Design review of an antibody Fv against a Mycobacteriales polyketide cyclase

The starting design is an antibody Fv modelled against a polyketide cyclase from Mycobacteriales, with both VH and VL touching the target. All structures and binding effects described here come from prediction, not laboratory measurement.

Target sequence: MAEHQLQPIDDVSFFHRAPVAYRFTVDLPVTPDVAWAELTRQNTLDWCRMIKKVTFTSPEPHGVGTTRTAELAPGLVKINERFFVWEADAEAGTYRNAFTVVSANVPGLRRFGELTEVVPSGLGSRLTWAFAIEPAGPLAKLPGLSVVSKPALGTFRTDTVKHFAKLA

Starting design: VH: EVQLQQSGTVLARPGASVKMSCEASGYNITYRPIHWVKQRPGQGLEWIGAINRANGATSYIQKFKGKAKLTAVTSTTSVYMELSSLTNEDSAVYYCTLSIPLKGKSYWGQGTLVTVSA VL: EIVLTQSPVTLSVTPGDSVSLSCRASRDVLSYFHWFQQTSHESPRLLIKYASQLVSGIPSRFSGSGSGTDFTLSINSVETEDFGMYFCQQNIRTSLTFGGGTKLEIK

Here is the predicted structure of the unmutated complex.
Amino acid sequence: MAEHQLQPIDDVSFFHRAPVAYRFTVDLPVTPDVAWAELTRQNTLDWCRMIKKVTFTSPEPHGVGTTRTAELAPGLVKINERFFVWEADAEAGTYRNAFTVVSANVPGLRRFGELTEVVPSGLGSRLTWAFAIEPAGPLAKLPGLSVVSKPALGTFRTDTVKHFAKLA
Amino acid sequence: EVQLQQSGTVLARPGASVKMSCEASGYNITYRPIHWVKQRPGQGLEWIGAINRANGATSYIQKFKGKAKLTAVTSTTSVYMELSSLTNEDSAVYYCTLSIPLKGKSYWGQGTLVTVSA
Amino acid sequence: EIVLTQSPVTLSVTPGDSVSLSCRASRDVLSYFHWFQQTSHESPRLLIKYASQLVSGIPSRFSGSGSGTDFTLSINSVETEDFGMYFCQQNIRTSLTFGGGTKLEIK
Repeated sequence: MAEHQLQPIDDVSFFHRAPVAYRFTVDLPVTPDVAWAELTRQNTLDWCRMIKKVTFTSPEPHGVGTTRTAELAPGLVKINERFFVWEADAEAGTYRNAFTVVSANVPGLRRFGELTEVVPSGLGSRLTWAFAIEPAGPLAKLPGLSVVSKPALGTFRTDTVKHFAKLA
Repeated sequence: EVQLQQSGTVLARPGASVKMSCEASGYNITYRPIHWVKQRPGQGLEWIGAINRANGATSYIQKFKGKAKLTAVTSTTSVYMELSSLTNEDSAVYYCTLSIPLKGKSYWGQGTLVTVSA
Repeated sequence: EIVLTQSPVTLSVTPGDSVSLSCRASRDVLSYFHWFQQTSHESPRLLIKYASQLVSGIPSRFSGSGSGTDFTLSINSVETEDFGMYFCQQNIRTSLTFGGGTKLEIK
């Protein structure tokens, strides 16, 4: 499959303005530190049915400019990501990152990115996870694309809630 | 830097109740739970429970439900633990503690010695 | 409830010996597992975070290994300041537990 370059997401306002925008907020039965460690480890998201493998490709410590690859199940689609937000306030227990997809081996995407935020909630944590996609070409002209995309993106919510419930 | 300061030694009779305090300094940590730990002489560390000062949320290990009560006043940096129906088994040092493993930090109070004797 | 079982209960050694302390969890805790040291009458201090990561300021003779349910703390060439109690702890849940401790004492 040929490699395709995407346009960068350069600020977090895109997560509200994107043609396809999906966001969820859930309470997790683990501390913010455990949630963040799970979300930032090598092969993170291995609990998500749509993810085959995630690999951080730049060295620790992670921060702005960190690179990562994601292979989507069953393994044919590969995307390359670069983080443009990386905020860790360990004393407060508040964490946030966001990436922009720089390239993918599939066409039809102009911009794609994700934002995650973890904050304290009760004795546990609250996760917010946002997806933002700007399709390109003929796909950009389809009305209602965001409505049709929600069931697939919703599996990330379901799988994540289940994963953290098993850890507790 | 975070510091945890605990109230002083308590001498109590069997059947009484005692209330001890843990005062946290370090402004950015007010939303992290404070944990309480028991240590009898020459023995290990036993987790009692935790409280989040920001919202009053609490959790206890089963052994200490009904024995320990954790409270906080939102206008202060202090949390409190009350132990009820004291017996000789309650004689121990009690620590308050907070850990941030991501930073390699673990903060402990100096301990409150409780001695229960007739 | 997650139970942590430490062994041995007591380990008597001569300074310069190398030792290993064991901790077993009653269920998988992945790497959300830490080691503490308590010497003399002082409060515990963190030695190893996330099973194997040495905390800044802790001497390199300390190391940790393991994941899941079986964890090991190793001390290469014990020094006199190392004698005391060692505790494992899990934090995968919001309710913490500690192991019962291993006493490292001079032979």

Numbering is sequential along each chain, not an antibody scheme. Binder residues carry VH or VL, and unprefixed residues belong to the target.

In CDR-H1, VH R32 forms a salt bridge with helical D33 and hydrogen bonds to the backbone of loop residues A90 and E91. CDR-H3 also lies against this loop, while VH P33 and CDR-H2 meet a second loop at G122 and L123. In CDR-L1, VL Y32 rests on the helix at V34, A37 and E38, hydrogen bonding to E38. VL R27 and VL R93 bond to the backbone at the end of the target sequence, where VL L30 and VL I92 contact L167.

The first mutant combines VH R32->L, VH I51->E and VL Y32->R. The predicted call is reduced binding. Leucine at VH 32 touches T31 but cannot make the salt bridge or backbone bonds. Arginine at VL 32 loses the bonds to E38 despite its complementary charge, and VH 51 in CDR-H2 remains marginal. The pose shifts, probably because both chains lose polar anchors. The starting design remains the running best.

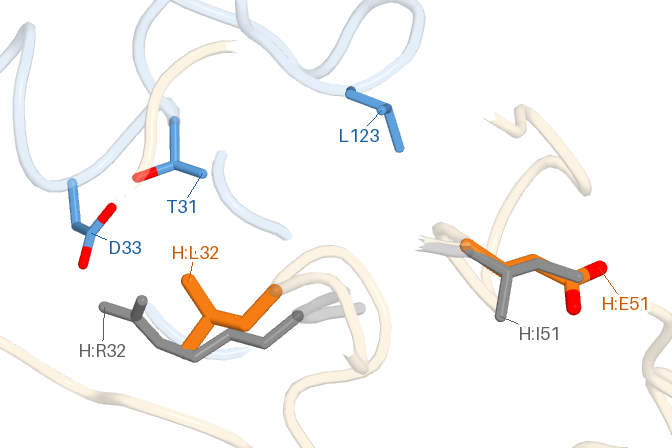
VH R32->L and VH I51->E near T31, D33 and L123, with the old binder laid onto the new pose, old side chains gray, new ones orange and target residues blue. Throughout, dashed lines are the polar contacts of just the one model drawn; some don't hold up in repeat predictions, and the text doesn't count them.

In the model, VH S59->P with VL N91->F appears to boost binding. Both original residues only graze the target. Proline in CDR-H2 now sits against L123, and phenylalanine in CDR-L3 against V34. Covering these hydrophobic side chains plausibly helps, though the two contributions cannot be separated. This mutant becomes the running best.

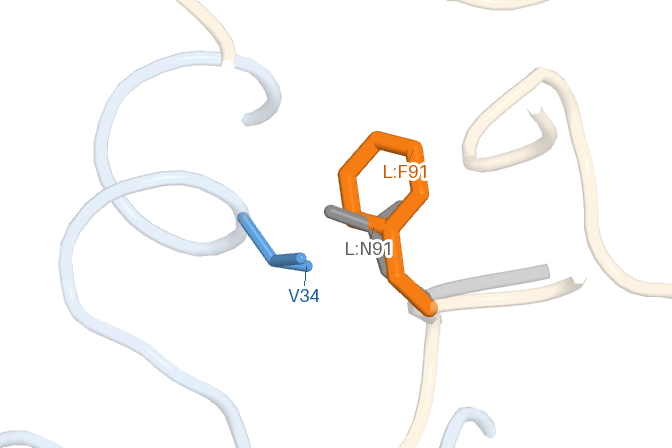
VL N91->F beside target V34.

The computed consequence of VH N55->T, VH P101->A and VL Y32->N is greatly weakened binding. No reliable pose emerges, so the new contacts are unknown. Beforehand, VH N55 skims G122 and VH P101 in CDR-H3 touches D33. VL Y32 has the most to lose, since asparagine is probably too short to span V34, A37 and E38.

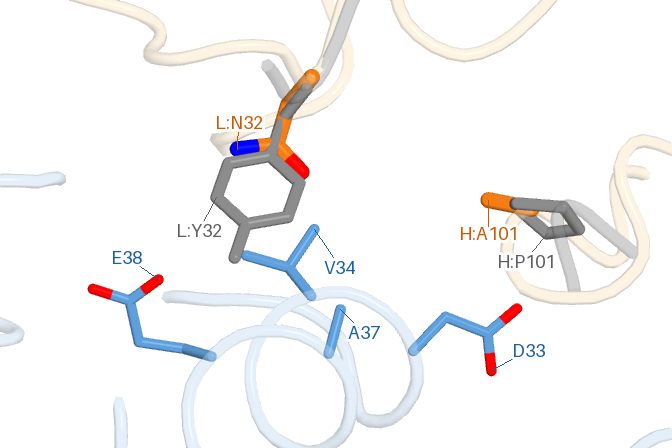
VL Y32->N and VH P101->A with target D33, V34, A37 and E38.

Next come VH N52->S, VL L30->F and VL T94->V, and the predicted call is little change in binding. Serine in CDR-H2 gives up the bond to the G122 backbone. Phenylalanine keeps the L167 contact, and valine in CDR-L3 holds L123 but releases V30. These changes may be minor or may offset each other. None is carried forward here.

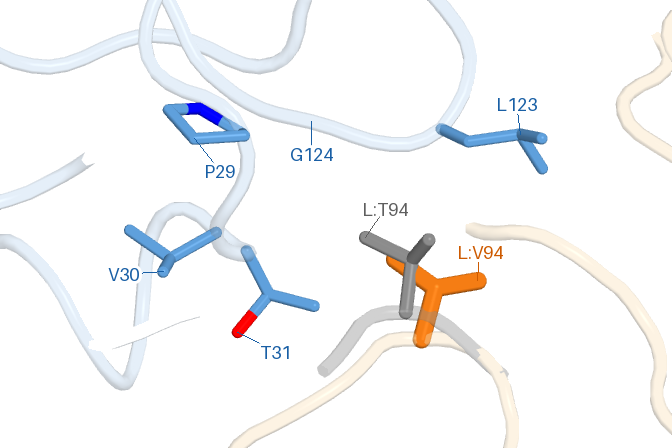
VL T94->V among target P29, V30, T31, L123 and G124.

By prediction, VH Y31->W, VL Y32->L and VL F91->Y appear to compromise binding severely. Tryptophan in CDR-H1 adds E91 to its A92 contact, and tyrosine at VL 91 still meets V34. Leucine at VL 32, however, retains only V34, losing A37 and all contact with E38. This is the likeliest cause, and suggests that hydrophobicity alone cannot replace a ring bearing a hydroxyl.

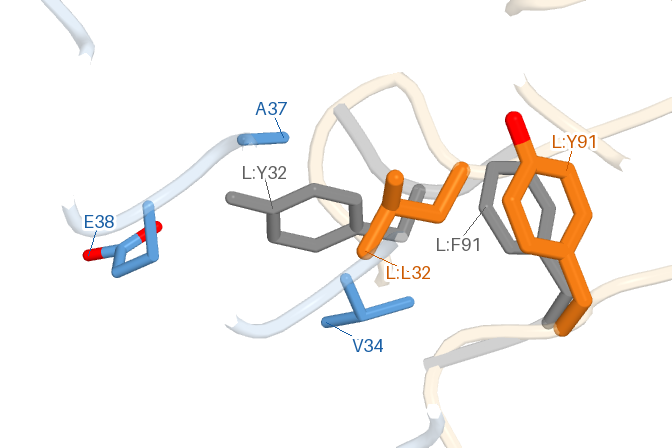
VL Y32->L and VL F91->Y beside target V34, A37 and E38.

For VH Y27->R, VH L102->F and VL Y32->D, the expected consequence is much weaker binding. The model cannot place this mutant with confidence. In the running best, VH Y27 in CDR-H1 bonds to the E91 backbone and VH L102 in CDR-H3 touches A90. Aspartate at VL 32 would put a negative charge near E38, a plausible penalty, though any of the mutations could contribute.

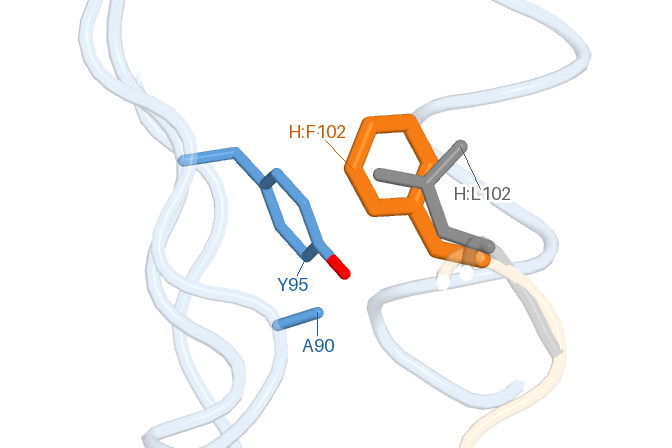
VH L102->F with target A90 and Y95.

Turning to VH P59->S, VH P101->I and VL L30->F, the predicted call is enhanced binding. The restored serine loosens contact with L123, isoleucine trades D33 for a faint touch on A90, and phenylalanine stays on L167. These local changes hardly explain the gain. It may be indirect, as framework VH V2 now meets E91 and the backbones of VH Y27 and VH N28 bond to it. This becomes the running best, retaining VL F91.

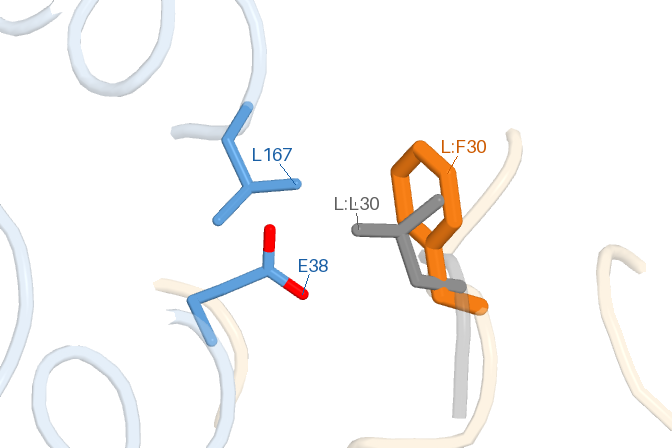
VL L30->F near target E38 and L167.

According to the model, VH A57->G, VH S59->T and VH I101->V appear to compromise binding. Glycine removes the CDR-H2 methyl that rests on G122, and valine makes no consistent target contact. Threonine gains L123, but the new E91 contacts from VH V2, VH Y27 and VH N28 disappear. Extra packing on L123 apparently does not offset the losses.

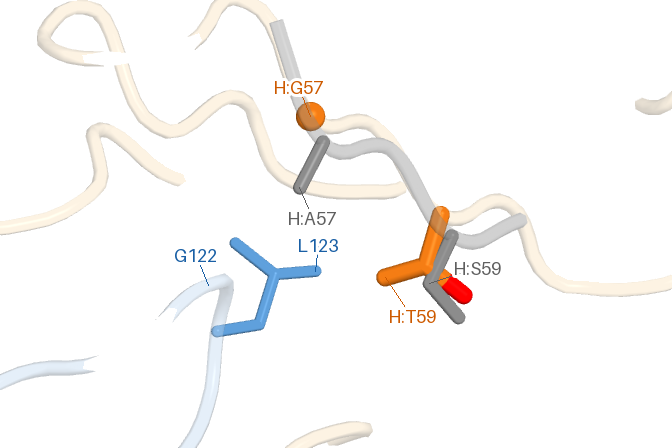
VH A57->G and VH S59->T beside target G122 and L123.

The predicted consequence of VH S99->A, VL Y50->F and VL I92->L is essentially preserved binding. The hydroxyls removed from CDR-H3 and CDR-L2 belong to residues that only brush the helix at D33 or A37. Leucine contacts L167 as isoleucine does, suggesting that either aliphatic shape serves. The running best is unchanged.

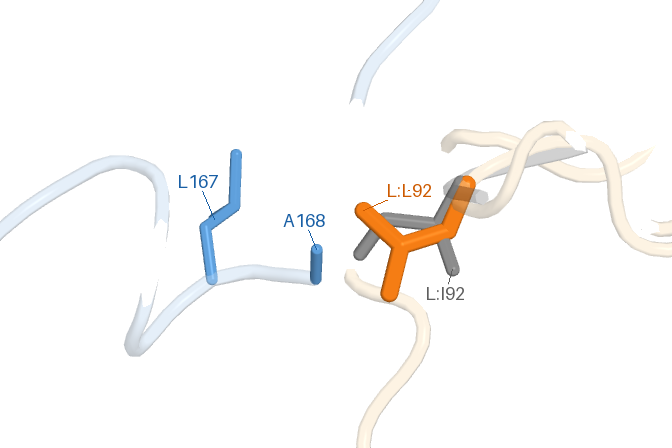
VL I92->L near target L167 and A168.

With VH N52->Q and VH I101->L, the predicted call is reduced binding. Glutamine keeps the amide but is a methylene longer, and it loses the G122 backbone bond. Leucine, like isoleucine, hardly reaches A90, and CDR-H1 loses its backbone bonds to E91. The earlier serine mutant dropped the G122 bond without an evident net cost, so that loss may not be the whole explanation.

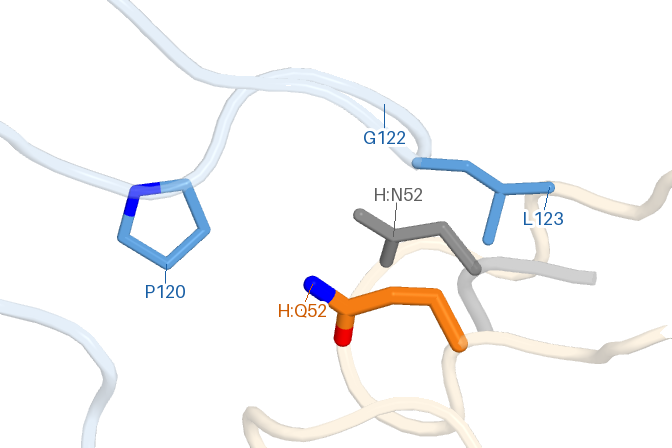
VH N52->Q beside target P120, G122 and L123.

As modelled, VH Y31->T, VH R32->Q and VL R93->E appear to compromise binding heavily. Threonine keeps P120 and adds a bond to the A92 backbone. Glutamine preserves the bonds to A90 and E91 but loses the D33 salt bridge, while glutamate in CDR-L3 loses the bond to A168. Removing positive charge from this acidic site is the likely problem.

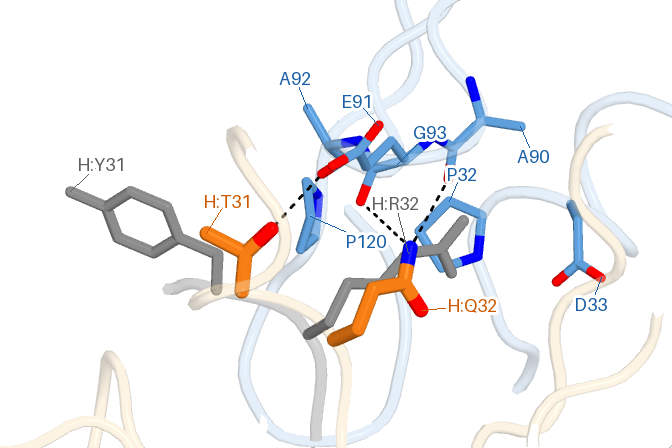
VH R32->Q and VH Y31->T with target D33, the A90 to G93 stretch and P120.

The computed consequence of VH N28->E, VL R27->V and VL Y50->I is sharply weakened binding. Glutamate sits against the like-charged E91, and the backbone bond from that position is gone. Valine cannot replace arginine's bonds to L167 and A168, and isoleucine loses an already faint helix contact. VH I101 gains a backbone bond to D33, seemingly too little compensation.

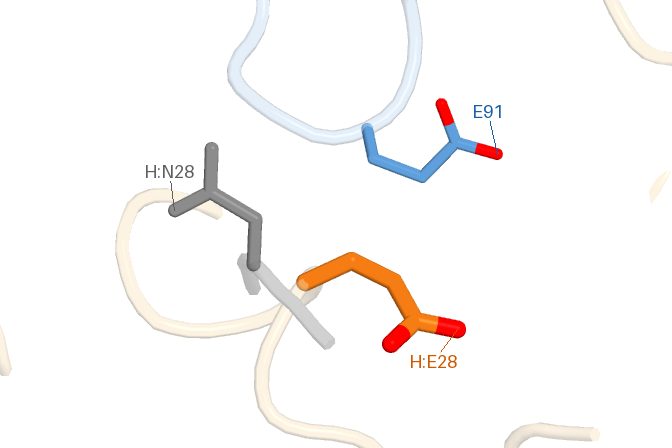
VH N28->E beside target E91, with the old binder laid onto the new pose.

For VH T58->D with VH L102->I, the predicted call is no appreciable change in binding. VH 58 stays at the fringe of L123, and isoleucine keeps E91 while releasing A90. The CDR-H1 backbone bonds to E91 vanish, but VH Y27 and VH Y31 make other contacts there, so this arrangement looks flexible. The running best stands.

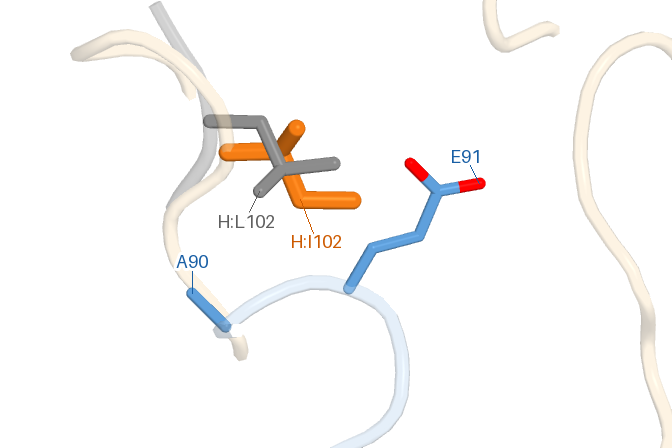
VH L102->I beside target A90 and E91.

In the prediction, VH R32->L with VH L102->Q appears to compromise binding greatly. Glutamine still contacts A90 and E91. Leucine lies against E91 and A92 but forfeits the salt bridge and backbone bonds, and VL R93 also loses its bond to A168. The missing VH arginine is the stronger suspect, though the more polar VH 102 may contribute.

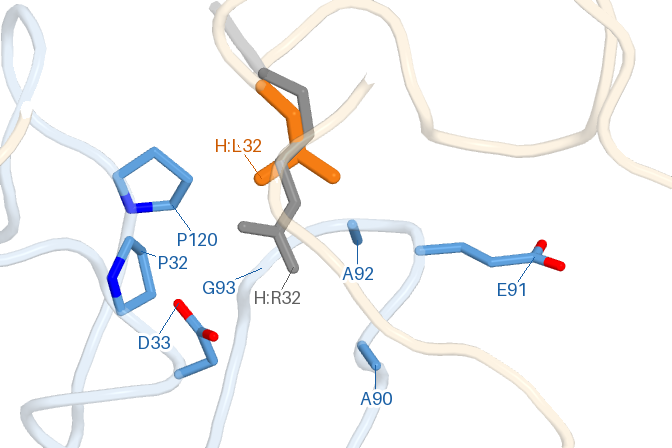
VH R32->L with target D33, A90, E91 and A92.

The expected consequence of VH R32->F, VL I92->V and VL R93->F is far weaker binding. No trustworthy pose is found. Valine shortens a side chain that touches L167, but the aromatic substitutions probably matter more, since phenylalanine can neither pair with D33 nor donate the arginines' hydrogen bonds.

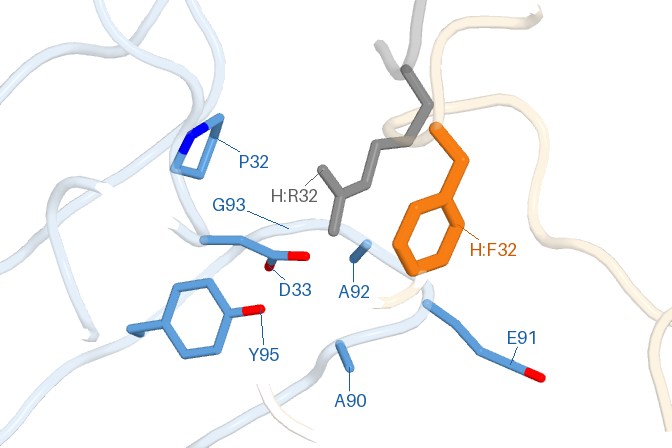
VH R32->F with target D33, the A90 to G93 stretch and Y95.

Given VH S59->R and VL R93->L, the predicted call is reduced binding. Arginine at VH 59 only grazes L123, as serine does. Leucine stays against A168 but loses the backbone bond, which suggests that packing alone is insufficient there and that a positive charge added elsewhere is no substitute.

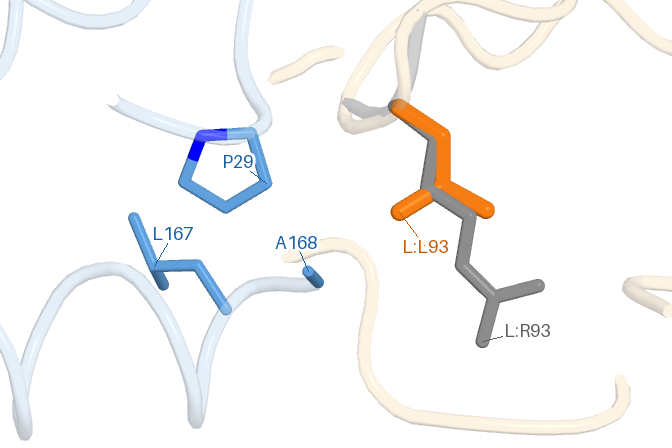
VL R93->L near target P29, L167 and A168.

The best design overall is the seventh mutant, which carries VH P101->I, VL L30->F and VL N91->F, with VH 59 back to serine. It has a confidently modelled interface and is predicted to bind far better than the start.

Final design: VH: EVQLQQSGTVLARPGASVKMSCEASGYNITYRPIHWVKQRPGQGLEWIGAINRANGATSYIQKFKGKAKLTAVTSTTSVYMELSSLTNEDSAVYYCTLSIILKGKSYWGQGTLVTVSA VL: EIVLTQSPVTLSVTPGDSVSLSCRASRDVFSYFHWFQQTSHESPRLLIKYASQLVSGIPSRFSGSGSGTDFTLSINSVETEDFGMYFCQQFIRTSLTFGGGTKLEIK

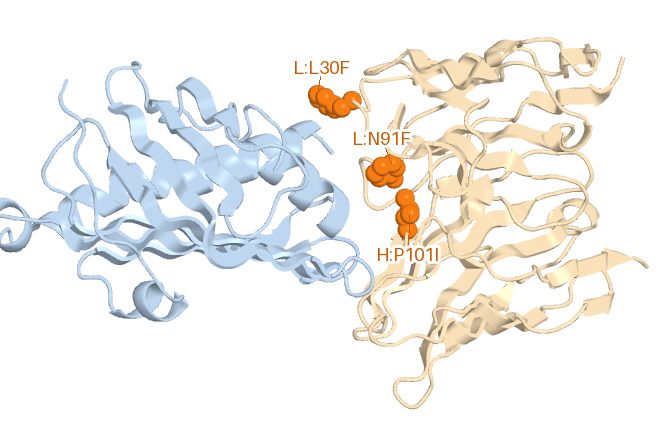
The whole final complex, with the target pale blue, the binder pale orange and side chains that differ from the start shown as orange spheres.

Against this target, the predictions favor polar anchors supported by hydrophobic packing. Keep arginine at VH 32 to link D33 with the A90 and E91 backbone, and tyrosine at VL 32 to cover V34 and A37 while bonding to E38. Keep arginine at VL 93 and, on thinner evidence, at VL 27 for the backbone around L167 and A168. Every mutant replacing one of these fares worse, although none changes it alone.

Around those anchors, the favored design places phenylalanine at VL 91 on V34, with phenylalanine at VL 30 and an aliphatic residue at VL 92 on L167. It has isoleucine at VH 101, whose role may be indirect, an aliphatic residue at VH 102 against E91, and compact VH N52 and VH A57 beside G122. Conservative changes at VH 99 and VL 50 look tolerable. Avoid acidic side chains facing E38, E91 or A168, and avoid trading an anchor's hydrogen bonds for hydrophobic bulk.